# Editing a minibinder against a Nocardia C40 family peptidase

The starting design is a 67-residue, two-helix minibinder that lies across strands, loops and a helical patch of a C40 family peptidase from Nocardia. A structure prediction model supplies every pose and every effect on binding described here, and none is measured.

Target sequence: TNKVEKKAIVGKVREDNVAMAELRPQPKTKAGQQKVHQILTAALQKAHAIVSGGQAKSSDMAGAINRLTKQYLYNIAGRNYTPPTTGGAGAGATGAAAKAIQVALAQLGDPYVWGAEGPNAFDCSGLMQYAAAAAGVRIPRVAADQYRTLPKVNPRDIKPGDLIFPSSSFKGANNPGHVIMYIGNGMCVEAPRTGGHVQYRKLPDSYAAARWA

Starting binder: DIPFIIFLIKYFKRELRITKLDIRIIKKNFGKEEAGKEELKQLKEDKKEVKDNIEFLEKKLKRLLNQ

In silico complex, binder last:
């Protein structure tokens, strides 16, 4: 019974993933977005009904399906949000900085996973390291070491590609817990936290900065 | 810069729609469970952050168009 229920859930998730792959040219209409919502809602409702019938594991299975559904929605959003080729993110950046921005933006929608270094999941500093490595530059693995070892930049002088360390993330004078990449126009790209995904975000009101390129 | 700001406003408006959908799904299916309540709290904070990003960008766009 539990084996049959698990097989049914896996089969439904596979069917929903195939249906979502057929929507891969990204729903650009209200009707397409409603279709994606209907498919995910139906999958979650079906999974909930199956899990509720096997109570000993219902919360674990429901959590896993909800996380998959949420991750799929964010992957669709990330794939749709490739910036314009002109006048966009990283405008005015050249060389390694431009490459790193391009690589970081290609990860939009990828899940945040503590300790992850790519290519399909990242933590905050892992994303920075991955992007810099694609541009041929090695930087430290951990946000605090990125801050400590890289040349500091006055916040007034930041440029696209610079690493930004939000003041709120510091656990001491030289110990930031978070790092994001400036991409121009008051905006950054980051892998933010567990449960999140690589995303755009606003430049923090207060921060330290470093330059790696 | 104006085309990129318009792009970002669209990006965050889509994030807002997805966050609102996620809130509805969790509330309907897991709203009485402790894990669901905790997820809703996080989602409501995420929703506020996305709204703040939109407001910031819309103000920036208005200033640029009035110059």

On the binder's first helix, F7 covers the target loop from Y81 to P84, while L8 and F12 rest against target M187 and Y200. Binder Y11 hydrogen-bonds to the backbone of target Y200, and binder R14 to target Y81. On the second helix, F56 lies against target M187 and K202, and E39 and D46 form salt bridges with target K70 and R193, respectively.

## 1. Y11K, F12V, I26L

This mutant underperforms the starting design in silico and cannot be placed reliably. Before the edits, binder Y11 and F12 both meet target Y200, and binder I26 touches target N66. Removing two neighboring rings plausibly strips away much of the hydrophobic contact, though no edit is tested alone.

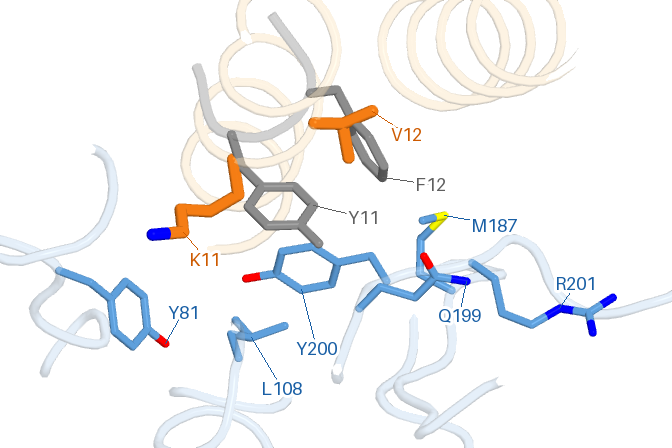
Y11K and F12V near target Y81, M187 and Y200, with old side chains gray, new ones orange and target residues blue. Here and below, any dashes link polar atoms that lie close in one sampled model; some don't hold up in repeat predictions, and the text doesn't count them.

## 2. I25Y, F30A, F56M

Predicted affinity is lower, and the pose is uncertain. Binder I25 has no lasting contact to lose, whereas F30 touches target A62 and F56 sits against target M187 and K202. Either lost ring could matter, as could the added tyrosine.

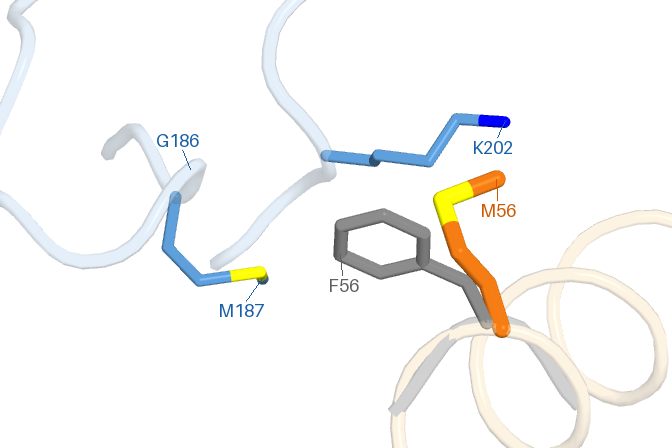
F56M overlaid on the earlier pose, beside target G186, M187 and K202.

## 3. F12I, R14L, E49Y

The mutant is a poorer predicted binder, again without a dependable pose. Leucine cannot make binder R14's hydrogen bond to target Y81, and isoleucine offers target M187 and Y200 less surface than F12 does. Binder E49 only grazes target R193, so the first-helix edits are the likelier causes.

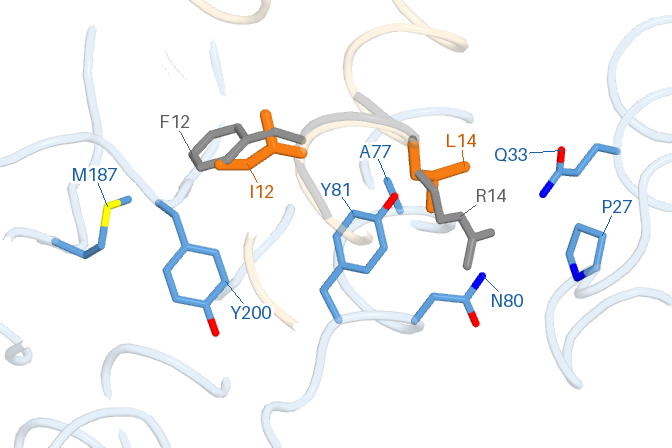
R14L and F12I overlaid on the earlier pose, near target Y81, M187 and Y200.

## 4. L57N

This single edit comes out far ahead in the prediction and is carried forward. Leucine and asparagine alike only brush target M187, so direct contact does not explain the gain. Elsewhere, binder N53 now meets target R201 and binder K60 hydrogen-bonds to the backbone of target N185, while binder E39 loses its salt bridge to target K70. The smaller, polar residue may let the second helix settle differently.

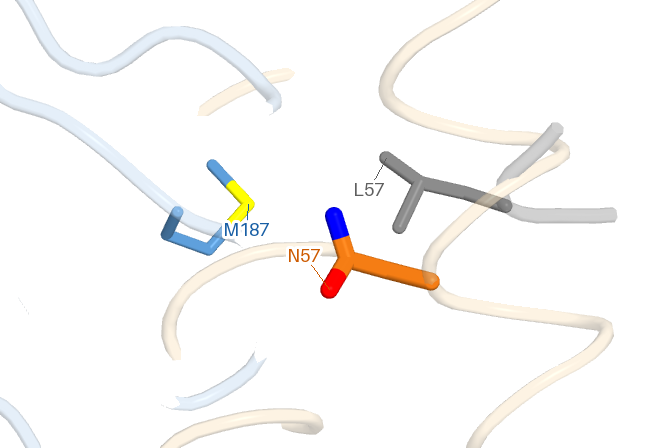
L57N next to target M187.

## 5. F4W

The mutant ties with the best design so far in silico and is not kept. Binder F4 already touches target P83, G88, A89 and Y200, and tryptophan adds P84. This loop surface seems to accept a larger ring without rewarding it.

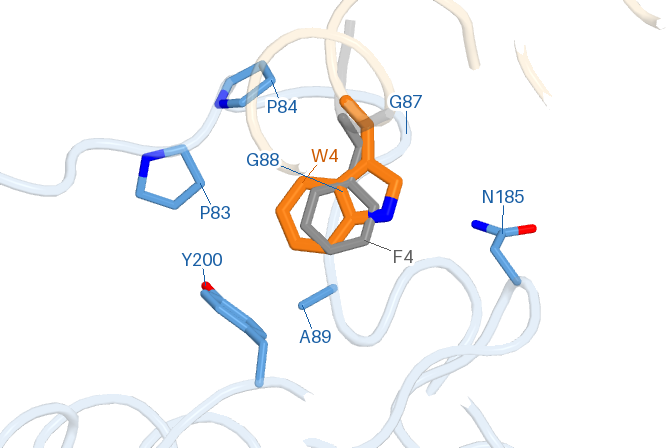
F4W among target P83, P84, G88, A89 and Y200, with the old binder overlaid on the new pose.

## 6. F56H

Histidine is inferior by the score. Binder F56 spans target G186, M187 and K202, but H56 retains only K202. Binder F4 also leaves target Y200, and new contacts with target A62, N66 and Y74 do not compensate. A smaller, more polar ring probably suits the methionine surface less well.

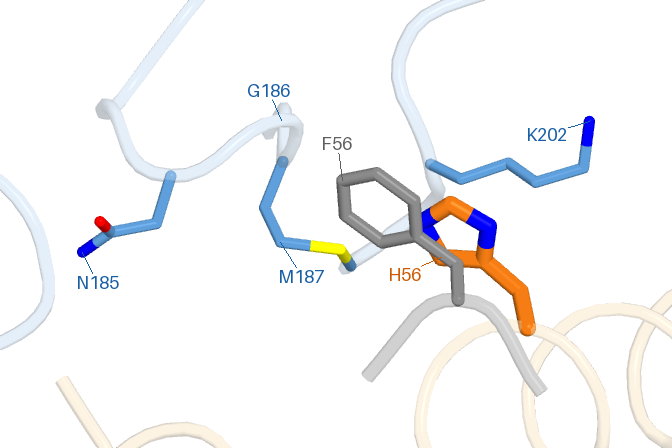
F56H beside target G186, M187 and K202.

## 7. E15Y, Q42I, N53F

Predicted affinity is much lower, and no convincing pose emerges. In the best design so far, binder E15 hydrogen-bonds to target Y81 and H197, Q42 leans on target R193, and N53 hydrogen-bonds to the backbone of target K202. Bulky rings at 15 and 53 could disrupt these polar fits.

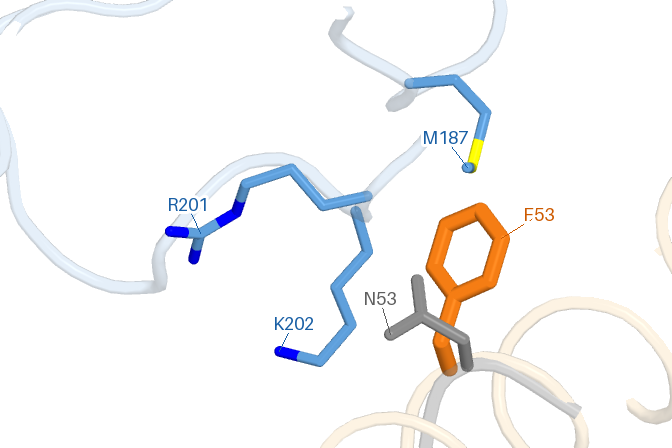
N53F overlaid on the earlier pose, near target M187, R201 and K202.

## 8. Y11W, R24S, F30I

This mutant falls far behind in the prediction, with its placement unresolved. Binder R24 and F30 have little or no contact at this stage. Y11, by contrast, touches target Y81 and Y200 and hydrogen-bonds to the latter's backbone. Suspicion therefore falls on the tryptophan, which is larger and lacks the hydroxyl.

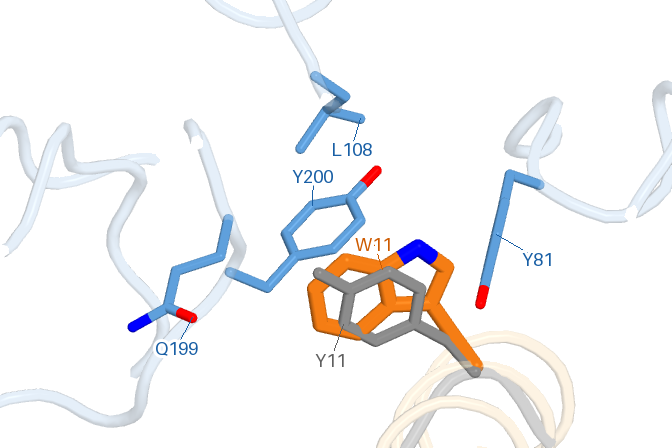
Y11W overlaid on the earlier pose, near target Y81, Q199 and Y200.

## 9. D22Y, I25W, R63K

These edits outperform the best design so far in silico, and all three are kept. None of the old residues holds a steady contact. Binder Y22 now lies against target N66 and K70 and hydrogen-bonds to the N66 backbone, while W25 and K63 stay unengaged. Binder E15 also settles against target Y74. Tyrosine, long enough to reach the target helix, is the likeliest contributor, but is not isolated.

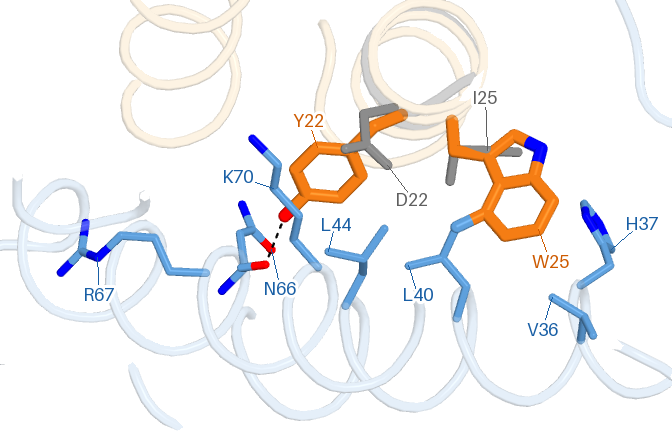
D22Y and I25W with target N66, R67 and K70, the old binder overlaid on the new pose.

## 10. I18V, E39Q, F56A

The result is a much poorer predicted binder. Binder V18 keeps isoleucine's contact with target Y74 and adds L73, and position 39 only skims target N66 either way. The clear loss is at 56, where alanine gives up target G186 and M187 and scarcely reaches K202. Together with F56H, this suggests the site needs a large nonpolar side chain.

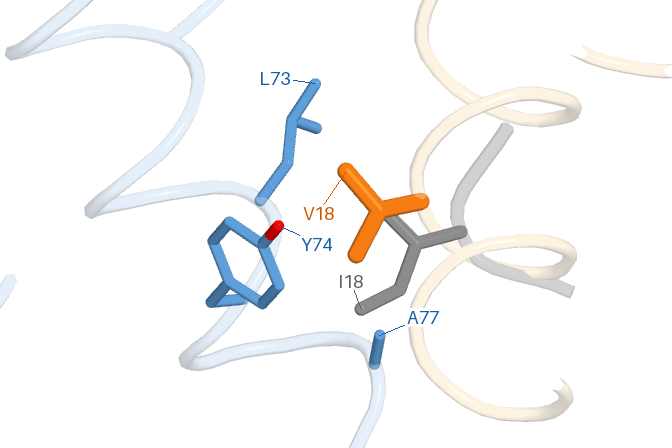
I18V against target L73, Y74 and A77.

## 11. F30S, E33D, K51L

Predicted affinity is higher, and this mutant becomes the best design so far. In the binder's connecting loop, F30 only grazes target N66, whereas S30 hydrogen-bonds to it. Positions 33 and 51 have no steady contact before or after, and binder Y11 slips off target Y81. A hydroxyl paired with the asparagine's amide may explain the gain, although the other edits could contribute.

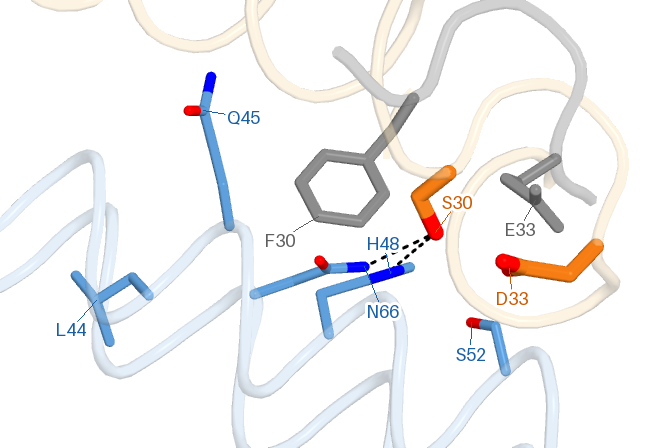
F30S and E33D, with target H48, S52 and N66.

## 12. R14F

This mutant is far inferior by the score and has no trustworthy pose. Binder R14 hydrogen-bonds to the backbone of target A77 and G78, at the end of a helix, and rests against G78 and Y81. Arginine is well suited to the carbonyl oxygens exposed at a helix end. Phenylalanine cannot donate those bonds, which probably accounts for the drop.

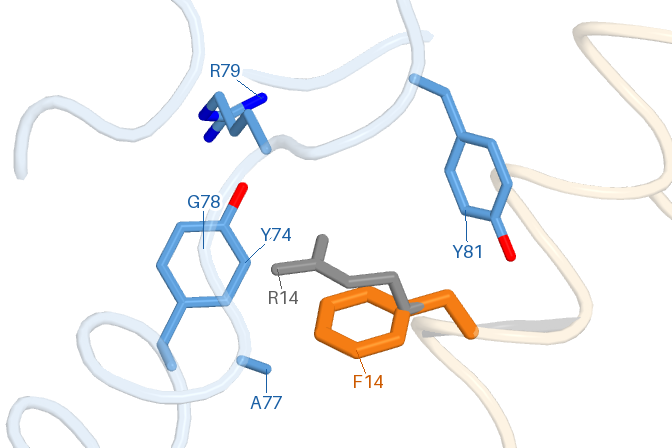
R14F overlaid on the earlier pose, near target A77, G78 and Y81.

## 13. F7R

Predicted affinity is essentially unchanged, and F7 stays. Of the ring's contacts with target Y81 through P84 and Y200, arginine keeps only P84, but it adds a hydrogen bond to the backbone of target T86. Binder Y11 takes up target Y81, P83 and P84, while binder R14 loses its bond to target G78. The gains and losses appear to cancel.

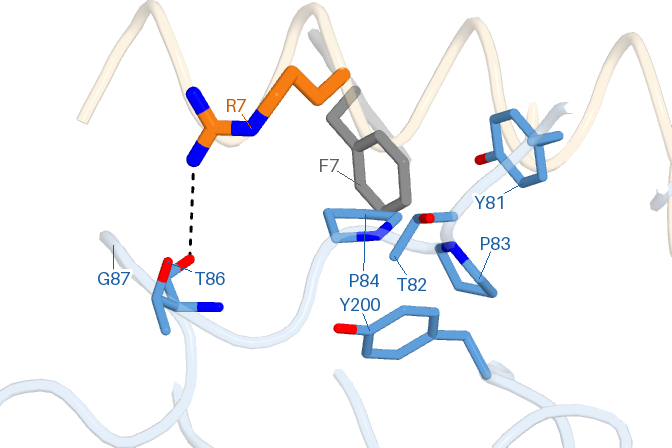
F7R along target Y81, P83, P84 and T86.

## 14. E15D, N53E, K60E

The mutant underperforms badly in silico, and its position is uncertain. Binder E15 hydrogen-bonds to target Y74 and H197, which the shorter aspartate may not reach. Binder N53 and K60 bond to the backbone of target K202 and N185, respectively. Glutamate is normally unable to donate such bonds, so any of the three edits could be responsible.

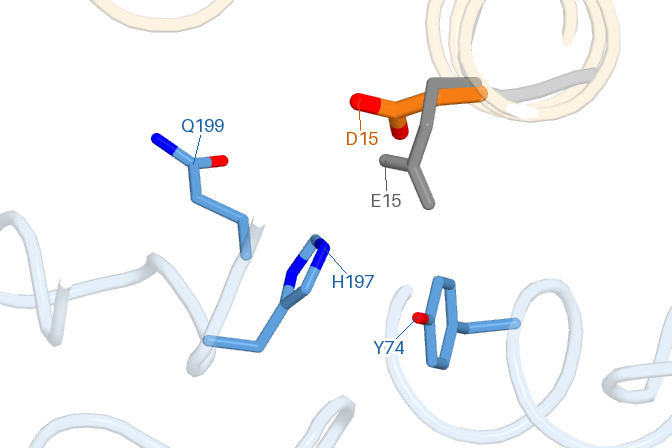
E15D overlaid on the earlier pose, near target Y74, H197 and Q199.

## 15. N53L, N57P, K60G

This combination also comes out far behind in the prediction, with no settled pose. Leucine and glycine remove the side chains that bond to the target backbone at K202 and N185. Binder N57 hardly meets target M187, but a proline there could distort the second helix.

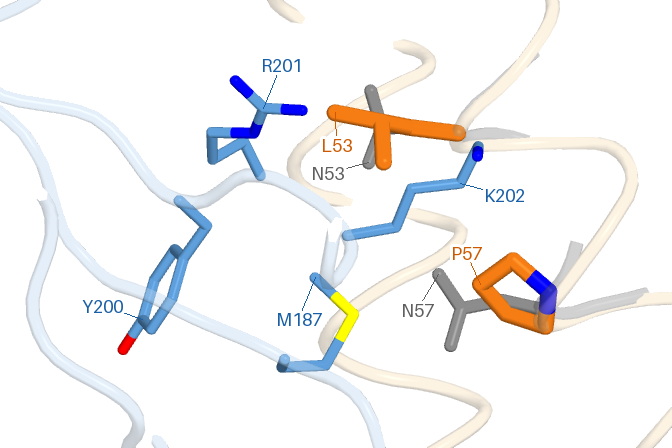
N53L and N57P overlaid on the earlier pose, near target M187, R201 and K202.

## 16. Q42I

The edit is neutral by the score and is not adopted. Binder Q42 leans on target R193, and isoleucine loses that contact at no evident cost. This points to E15Y or N53F as the trouble in mutant 7, although that mutant builds on an earlier design.

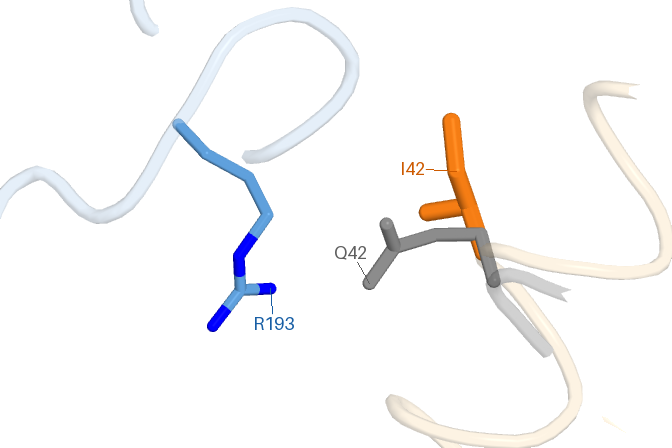
Q42I near target R193.

## The best design and what the target wants

Mutant 11 is the best overall and a far better predicted binder than the start, with a confidently modelled interface. It carries D22Y, I25W, F30S, E33D, K51L, L57N and R63K.

Final binder: DIPFIIFLIKYFKRELRITKLYIRWIKKNSGKDEAGKEELKQLKEDKKEVLDNIEFNEKKLKKLLNQ

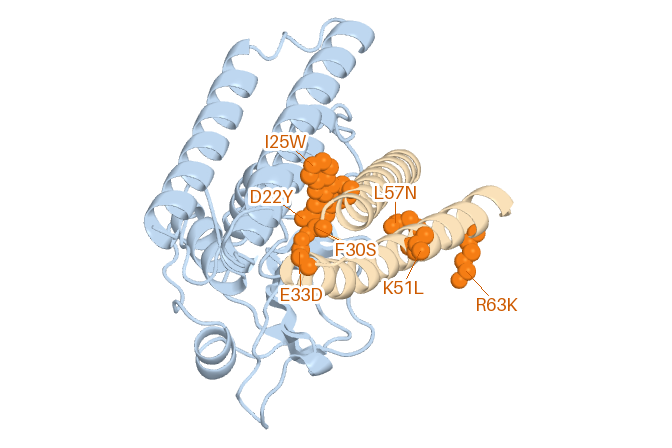
The whole final complex, with the target pale blue, the binder pale orange and the side chains that differ from the start as orange spheres.

The predictions favor nonpolar cover for target M187 and Y200, supplied by binder L8, Y11, F12 and F56. They also favor hydrogen bonds to the target backbone, from binder R14 to A77 and G78, Y11 to Y200, N53 to K202 and K60 to N185, along with binder E15 reaching target Y74 and H197. Single edits support R14 and F56, while the evidence for the others is less direct.

Around target N66, the favored design places a tyrosine at binder position 22 and a small hydroxyl side chain at 30. At 57, asparagine is strongly preferred to leucine despite making little contact. Positions 4, 7 and 42 each tolerate the substitution tested alone.

The predictions argue against a smaller or more polar side chain at 56 and a phenylalanine at 14. More tentatively, they discourage replacing the rings at 11 and 12, disturbing the polar residues at 15, 53 and 60, or putting proline in the second helix.